# Reading the interface of a helical minibinder against Coq10

The starting design is a 93-residue minibinder that lays two helices against the mitochondrial coenzyme Q-binding protein Coq10 from Teratosphaeriaceae. All structures here are computed models, and the binding outcomes drawn from them are predictions, not measurements.

Target sequence: MADYLSSAWGAPVSRRVTFSKTLPYHPSTVFSAAADIPAYSSFLSLVQSSAVISKDSHGLPKAAKLNVGYPRFGIEEEWPCRVTCDKTAGSVKIVKGGGNPEANEGVLEEWMILWKIQPSPGTAAGNGAIKTAEVEFTVEVKFRSNFYDQAFALLPNIAERVLARFENRVMEVDQAERKKRVAMLKEKAKLAAAQREKAKEEAAKKESAKQSQPSAKALPKKLEVRTKSNGAAGPALPSSKKASV

Starting binder: GEEEEERRAAFSRRIQALIAEAQEESRRAQEEIDEELREFRRRRRRRRDDDEDRREREREEEFRLREELFDAADKALNDRLVFILVLLKKPKQ

Backbone model:
């Protein structure tokens, strides 16, 4: 009786779930994954496509579009959304945007996804570098009708899997960032080696030019300059030899 | 009337039973995922861990295993969730 009257009487209510986890990745890497809306369709099974529509002054998402659906049942909805990224606070908030009235006739009246990412307190990697992040993931939904309210019971199961999938995505981003850093260091070493070879060539040229312009003012008179040309013994530094062993 | 109220009550009980089944299946799937990952990690720990390239390959292998396990669990949960939402949208017997 009371449940029946509450369902028929009350306005639709919001339901919220929050999960937290410590991830073994730098907070900036985790933030990058959370802000990468175009990649959402690659790791979230109900997101069929995802795109950024506009960006803020820092180049982070401001408006986006998600196509949410389940092709096995022939269901797909377009979800326009507003995105608020705050890199300093470590937050990415995604909420239902104003949109097409047909898209707003879905099951949900309102929804919000919130990522909060902070450095882990007191868990530096032993060399003082930040290697871990605290991630808080919140999902809040409001159904258009109390009739759908029973489906809230599955929200924690869905949200927990989203967080697990996100963790995999962060590992993928971290791996890509490390590969880029290694490639950049190899390129820098290559350029530094080339600059050292160029400096050796310039030094060899200066030494050769110096030998062809002897400081003859201090040269004694035409006393015998018997071995004048031998002062340029083969290159004091072969063009590449000094750099090798 | 009383017949209509009984139909609504029966439908609600059916929906609650479907939700309870989905929750239990999700819990069992998560337990199976956790066990599979523990076993994978246990086998890996018995190897010498002195090669960064090997560690990187093992992280990639674990990533693929997690994705496979998550894909299966997601399919099962999504099938049940969407079925329940379809029933709620068009209530039938």
């Amino acid at each position: 009786m009371a449940d029946y009257l509450s369902s028929a009487w009350g306005a639709p209510v919001s339901r919220r779930v929050t999960f937290s986890k410590t991830l073994p990745y730098h907070p900036s890497t985790v933030f990058s994954a959370a802000a990468d809306i175009p990649a959402y369709s690659s790791f979230l099974s109900l997101v069929q496509s995802s795109a950024v529509i506009s960006k803020d002054s820092h180049g982070l998402p401001k408006a986006a579009k998600l196509n949410v659906g389940y092709p096995r049942f022939g269901i797909e909805e377009e979800w326009p959304c507003r995105v608020t990224c705050d890199k300093t606070a470590g937050s990415v908030k995604i909420v239902k945007g104003g949109g097409n009235p047909e898209a707003n006739e879905g099951v949900l009246e309102e929804w919000m996804i919130l990522w909060k990412i902070q450095p882990s307190p007191g868990t530096a990697a032993g060399n003082g570098a930040i290697k871990t992040a605290e991630v808080e993931f919140t999902v809040e939904v409001k159904f258009r009708s109390n009739f759908y309210d029973q489906a809230f019971a599955l929200l924690p199961n869905i949200a927990e899997r989203v967080l697990a999938r996100f963790e995999n995505r962060v590992m993928e981003v971290d791996q890509a960032e490390r590969k880029k850093r290694v490639a950049m260091l190899k390129e820098k070493a290559k350029l530094a080696a080339a600059q050292r070879e160029k400096a050796k060539e310039e030094a060899a040229k200066k030494e050769s030019a110096k030998q062809s312009q002897p400081s003859a003012k201090a040269l004694p008179k035409k006393l015998e300059v018997r071995t004048k040309s031998n002062g340029a013994a083969g290159p004091a530094l072969p063009s590449s030899k000094k750099a090798s062993v | 009337g009383e017949e209509e109220e009984e139909r609504r009550a029966a439908f609600s009980r059916r929906i609650q039973a479907l939700i309870a089944e989905a929750q239990e299946e999700s819990r069992r799937a998560q337990e199976e995922i956790d066990e599979e990952l523990r076993e994978f990690r246990r086998r890996r720990r018995r190897r010498r861990d002195d090669d960064e390239d090997r560690r990187e390959r093992e992280r990639e292998e674990e990533f693929r295993l997690r994705e496979e396990l998550f894909d299966a669990a997601d399919k099962a949960l999504n099938d049940r969730l969407v079925f329940i939402l379809v029933l709620l949208k068009k209530p039938k017997q």

The binder's first helix runs along a helical stretch of the target, from Phe147 to Arg161. Its longer second helix begins near the target's Gln175 and Arg178, crosses Arg165 and Arg161, and ends among the target's aromatic residues Tyr70, Phe73, Phe147 and Tyr148. Each variant is made from the running best and compared with it, and mutations always refer to the binder.

## The central arginines and the aromatic end

Ile19Ser/Phe70Glu changes both helices. Binder Ile19 rests against target Gln150, while binder Phe70 lies across the target's Arg161, Ala164 and Arg165. Under this variant, interaction with the target is predicted to be strongly disfavoured, so the starting design stays.

Ser19 hydrogen-bonds to the backbone of target Gln150, Glu70 forms a salt bridge with target Arg161, and the pose shifts. An acid looks like a natural partner for arginines, but their long side chains also offer surface for a ring to cover. The new polar contacts probably fail to repay the lost packing, though either mutation could be responsible.

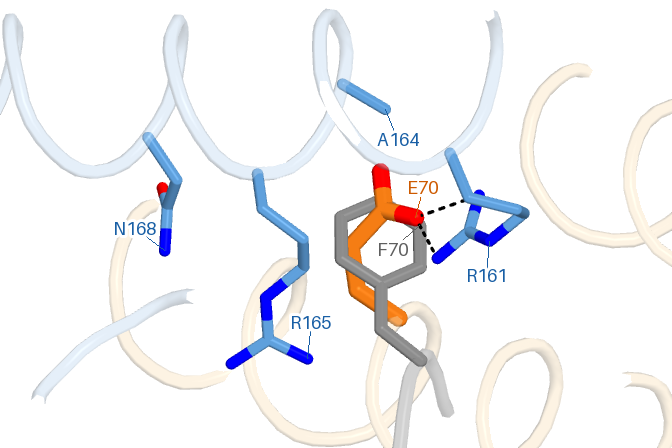
Phe70Glu beside target Arg161, Ala164, Arg165 and Asn168, with the old side chain in gray, the new one in orange and target residues in blue. Dashes in these pictures mark polar contacts in a single prediction; some don't hold up in repeat predictions, and the text doesn't count them.

Leu88Ile alters a leucine near the end of the second helix that touches target Phe147 and Tyr148. According to the structural model, it decreases binding, and it is dropped.

Ile88 reaches both rings, but the binder's Leu81 loses target Ile158 and its Phe83 loses target Phe73. Branching closer to the backbone may change how this end of the helix sits.

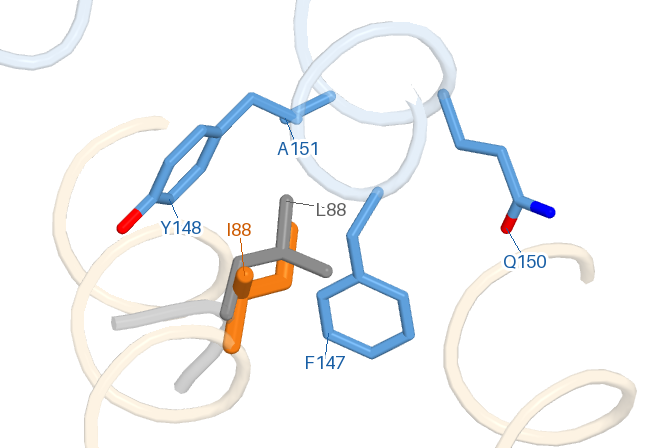
Leu88Ile with target Phe147, Tyr148, Gln150 and Ala151.

## Around target Met171 and Arg72

Phe63Ile/Lys75Arg changes two separate sites on the second helix. Phe63 contacts target Asn168, Met171 and Glu172. Lys75 makes a backbone hydrogen bond with target Tyr70 and presses against the like-charged target Arg72. With both mutations in place, the binder is predicted to outbind the running best, and both are carried forward.

Ile63 meets target Met171, Glu172 and Gln175 and makes a backbone hydrogen bond with Asn168, while binder Arg59 gains a hydrogen bond to target Gln175. Arg75 keeps the bond to target Tyr70 and, in this model, clears Arg72. A snugger fit at position 63 or less repulsion at 75 could explain the gain, but neither mutation is tested alone.

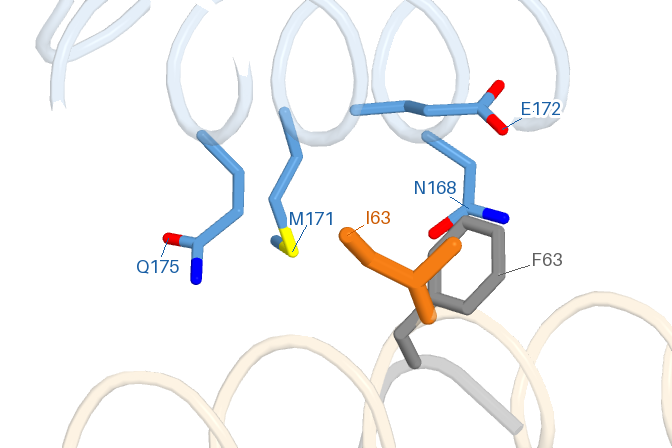
Phe63Ile among target Asn168, Met171, Glu172 and Gln175.

## The flanks at target Leu154 and Gln175

In Ile19Phe/Glu62Asn, the isoleucine being replaced now sits against target Gln150 and Leu154, and the glutamate only grazes target Met171. The prediction classes this pair as strongly affinity-reducing, and it is discarded.

The model cannot place the variant reliably, so there are no new contacts to interpret. Phenylalanine may be too bulky here, and asparagine is a poorer helix former than glutamate, but both explanations are conjecture.

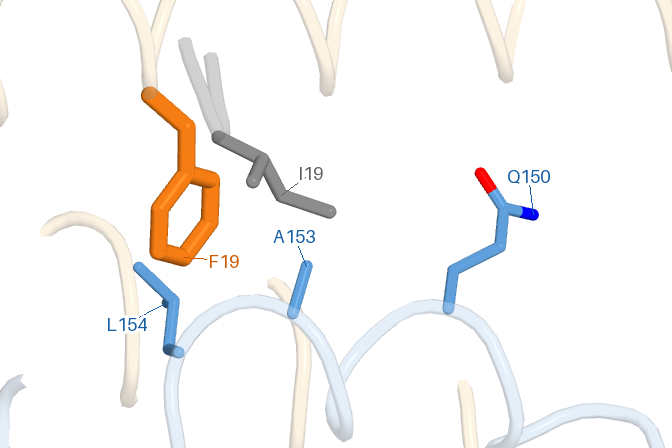
Ile19Phe, laid onto the earlier design's pose, with target Gln150, Ala153 and Leu154.

Arg59Thr replaces an arginine that hydrogen-bonds to target Gln175 but also lies near the positive target Arg178. The computed verdict is inconsequential, and Arg59 stays.

Thr59 still touches target Gln175, shedding both the hydrogen bond and the like-charge contact. The two effects may roughly cancel.

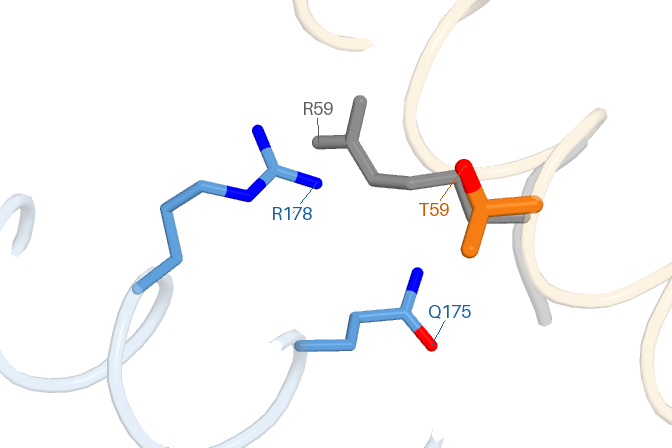
Arg59Thr next to target Gln175 and Arg178.

Ala22Leu enlarges a first-helix residue that rests on target Leu154. In the model, it renders the binder no more or less sticky, so the alanine is retained.

Despite its size, Leu22 only brushes target Leu154, and small contact gains and losses appear elsewhere. The extra bulk seems to find no cavity to fill.

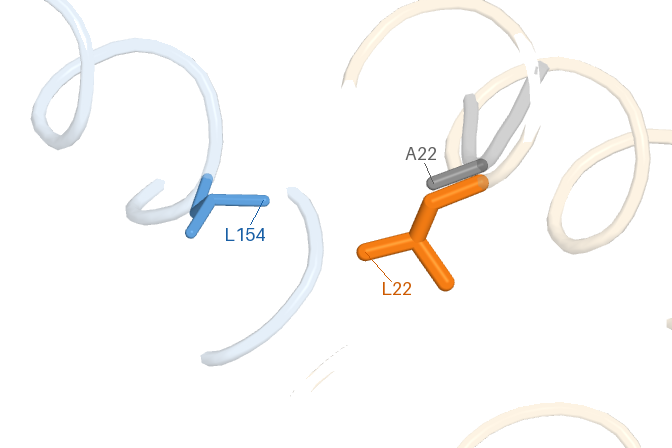
Ala22Leu opposite target Leu154.

Glu56Gln/Arg75His replaces two charged residues. Glu56 lies against target Lys179 and makes a backbone hydrogen bond with Gln175, while Arg75 makes one with target Tyr70. Interaction is predicted to be disfavoured under this variant, and neither mutation is kept.

Both backbone bonds survive, Gln56 adds packing against target Gln175, and His75 hydrogen-bonds to target Arg72. These local contacts do not explain the decline. Removing a negative charge near target Arg178 and Lys179 might matter, as might the lost hydrogen bond between binder Ser26 and target Asn157.

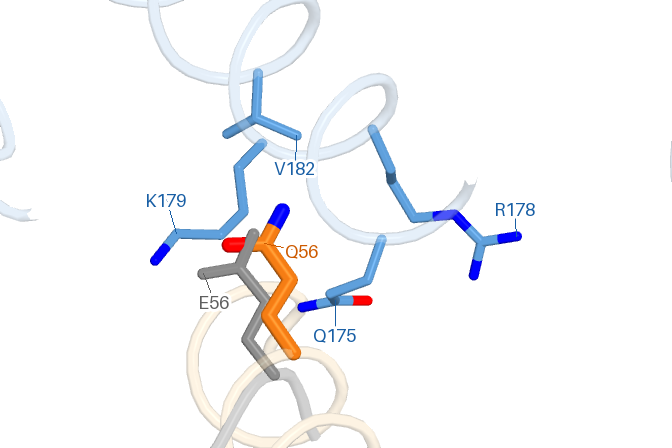
Glu56Gln with target Gln175, Arg178, Lys179 and Val182.

## The end of the second helix

Val82Leu/Ile84Val lengthens one hydrophobic side chain and shortens another. Val82 nestles against target Tyr70 and Phe73, whereas Ile84 hardly reaches target Leu154. According to the structural model, the pair sharply decreases binding, and the running best is unchanged.

Leu82 touches the same rings, Val84 has no consistent partner, and binder Lys89 loses target Tyr148. That is little visible change for so large a penalty. Leucine could be wedging the helix outward, although its effect cannot be separated from that of Val84.

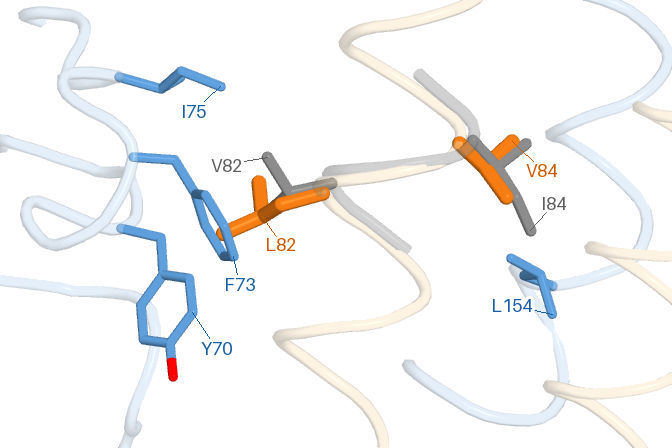
Val82Leu/Ile84Val with target Tyr70, Phe73, Ile75 and Leu154.

Leu88Ile/Lys89Asp pairs an earlier mutation with a charge reversal. In the running best, Leu88 contacts target Tyr148, and Lys89 contacts target Val107 and Tyr148. With these mutations in place, the modelled binder appears to match the running best, which stays as it is.

Ile88 touches target Phe147 and Tyr148, Asp89 hydrogen-bonds to that tyrosine, and binder Ile84 and Leu85 settle against target Ala151. Since Leu88Ile alone fared worse, Asp89 may be compensating, but the parent design has also changed since that comparison.

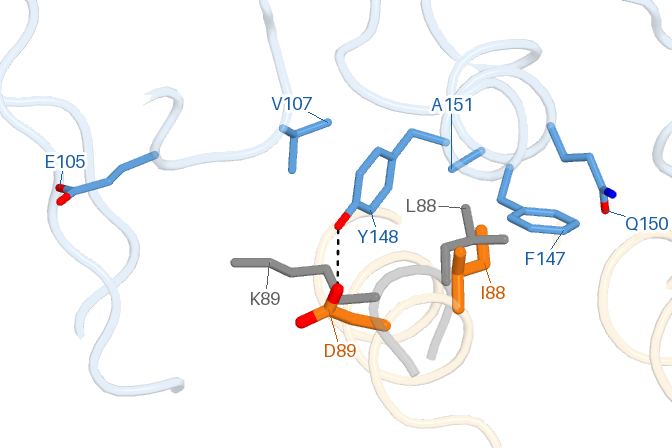
Leu88Ile/Lys89Asp near target Val107, Phe147, Tyr148 and Ala151.

## Along the target helix from Arg161 to Val182

Glu52Trp/Ile63Asn alters a glutamate that skims target Val182 and the isoleucine seated against target Met171, Glu172 and Gln175. Its predicted classification is affinity-reducing, so it is set aside.

Trp52 finds no stable contact. Asn63 keeps target Met171 and hydrogen-bonds to Glu172, but binder positions 56, 59 and 63 all lose contacts with target Gln175. This suggests that a nonpolar residue at 63 helps seat the segment, though the tryptophan may share the blame.

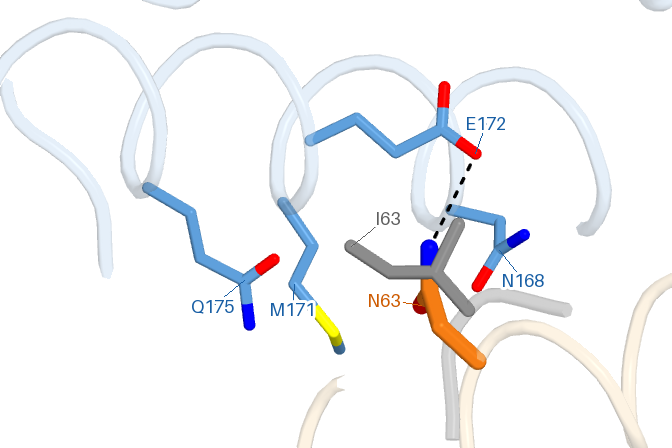
Ile63Asn among target Asn168, Met171, Glu172 and Gln175.

Arg66Leu/Phe70Pro changes neighbouring helical turns. Arg66 hydrogen-bonds to target Asn168, and Phe70 covers target Arg161, Ala164, Arg165 and Asn168. The computed verdict is severely detrimental, and both original residues remain.

Leu66 lies against target Asn168 and Met171, but Pro70 makes only glancing contacts. Proline offers far less surface than phenylalanine and lacks the amide hydrogen that a helix needs. It is the likelier culprit, though no variant isolates it.

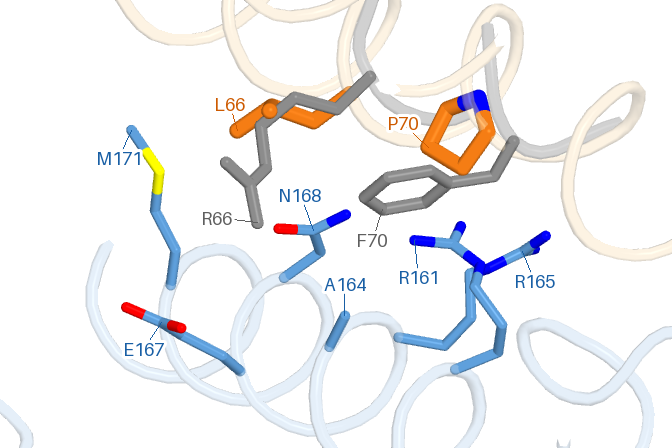
Arg66Leu/Phe70Pro facing target Arg161, Ala164, Arg165, Asn168 and Met171.

## The target's aromatic patches

Ser12Asn/Leu88Met changes a serine just within reach of target Gln150 and the leucine on target Tyr148. The pair is expected to leave the binder about as sticky as before, and it is not adopted.

Asn12 remains peripheral. Met88 reaches target Phe147 as well as Tyr148, while binder Lys89 loses that tyrosine. Flexible methionine seems an adequate substitute for leucine here.

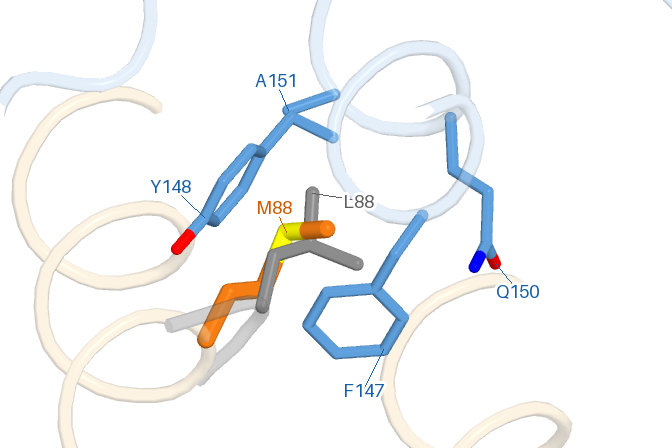
Leu88Met with target Phe147, Tyr148, Gln150 and Ala151.

Val82Leu/Leu85Ser changes the valine on target Tyr70 and Phe73, along with a leucine in light contact with target Ala151. Under this variant, interaction is predicted to be heavily disfavoured, and the running best stands.

Leu82 extends to target Ile75, and Ser85 makes no lasting contact. Meanwhile, binder Arg75 and Asp79 both lose their hydrogen bonds to target Tyr70. Both variants containing Leu82 fare very poorly, which hints at a size limit, but each also trims a nearby hydrophobic residue that could support the binder's fold.

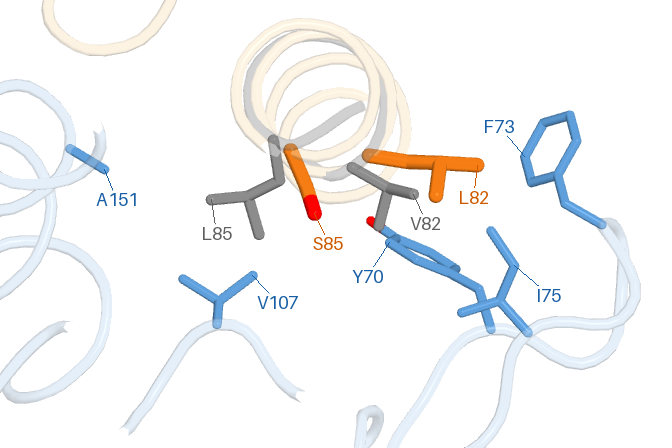
Val82Leu/Leu85Ser with target Tyr70, Phe73, Ile75, Val107 and Ala151.

## Beside target Lys179 and Leu46

Glu60Asp shortens an acid that touches target Gln175 and forms a salt bridge with Lys179. According to the model, it leaves binding essentially unaffected, so Glu60 stays.

Asp60 preserves the salt bridge and adds a hydrogen bond to target Gln175, while binder Arg66 loses its bond to target Asn168. Either acid apparently has enough reach.

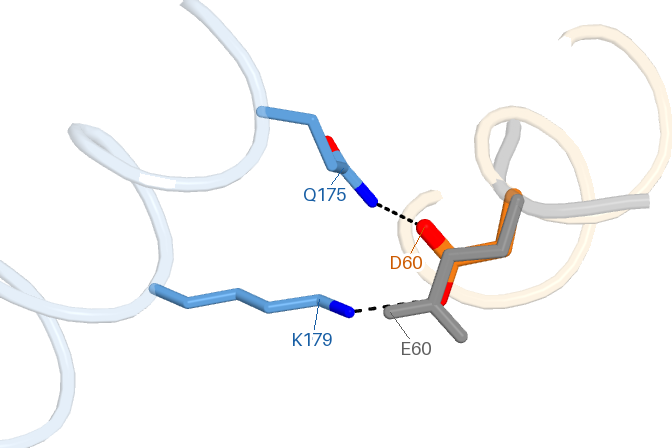
Glu60Asp beside target Gln175 and Lys179.

Asn78Tyr replaces an asparagine that hydrogen-bonds to target Ser45 and touches Leu46 and Tyr70. With tyrosine in place, the binder is predicted to outbind the running best, and the mutation is kept.

Tyr78 gives up the hydrogen bond, retains target Leu46 and Tyr70, and reaches target Ile158. Its ring probably fills a largely nonpolar space better than the small amide did. Because this is a single mutation, the gain can be assigned to it.

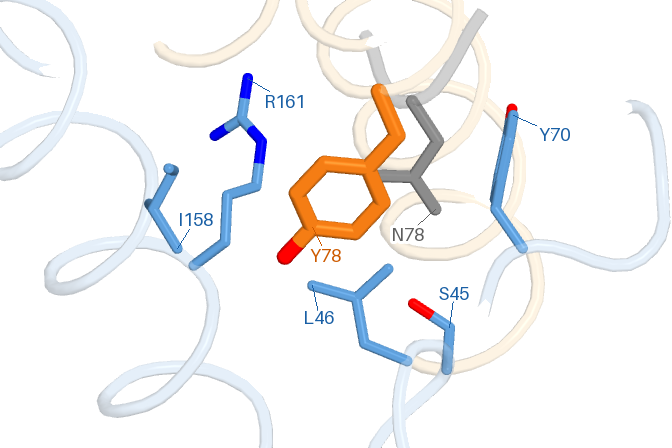
Asn78Tyr among target Ser45, Leu46, Tyr70, Ile158 and Arg161.

## What this target wants from a binder

The best design overall is Phe63Ile/Lys75Arg/Asn78Tyr. It is predicted to bind better than the start, and its interface is modelled with confidence.

Final binder: GEEEEERRAAFSRRIQALIAEAQEESRRAQEEIDEELREFRRRRRRRRDDDEDRREREREEEIRLREELFDAADRALYDRLVFILVLLKKPKQ

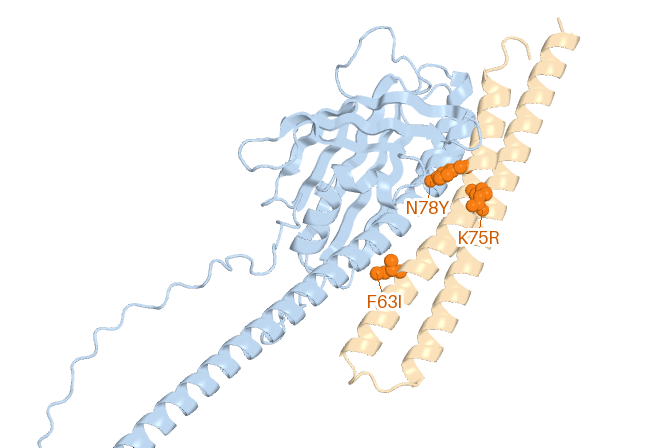
The final complex, with the target in pale blue, the binder in pale orange and the side chains of Phe63Ile/Lys75Arg/Asn78Tyr as orange spheres.

The predictions favour well-fitted nonpolar side chains along the binder's second helix. The clearest case is an aromatic ring at 78, spanning target Leu46, Tyr70 and Ile158. Paired mutations point less firmly to a compact hydrophobic residue at 63, phenylalanine at 70, valine at 82 and, on the first helix, isoleucine at 19. Arginine at 75 belongs to a favoured pair, but it lies close to target Arg72 in the final model, so relief of repulsion is a doubtful explanation.

Binder acids complement the surrounding positive charges: Asp71 and Asp74 at the target's central arginines, Asp79 at target Arg72, and either acid at 60 beside target Lys179. The aspartates at 71, 74 and 79 are never varied, so their value is inferred from contacts alone. Binder positions 12, 22, 59 and 89 tolerate the substitutions tried, while the response at 88 appears to depend on context.

The predictions argue against proline within the helix, against trading hydrophobic packing for polar contacts, and against assuming that a larger residue at 19 or 82 will fit. On this surface, they favour added bulk where there appears to be nonpolar space to receive it.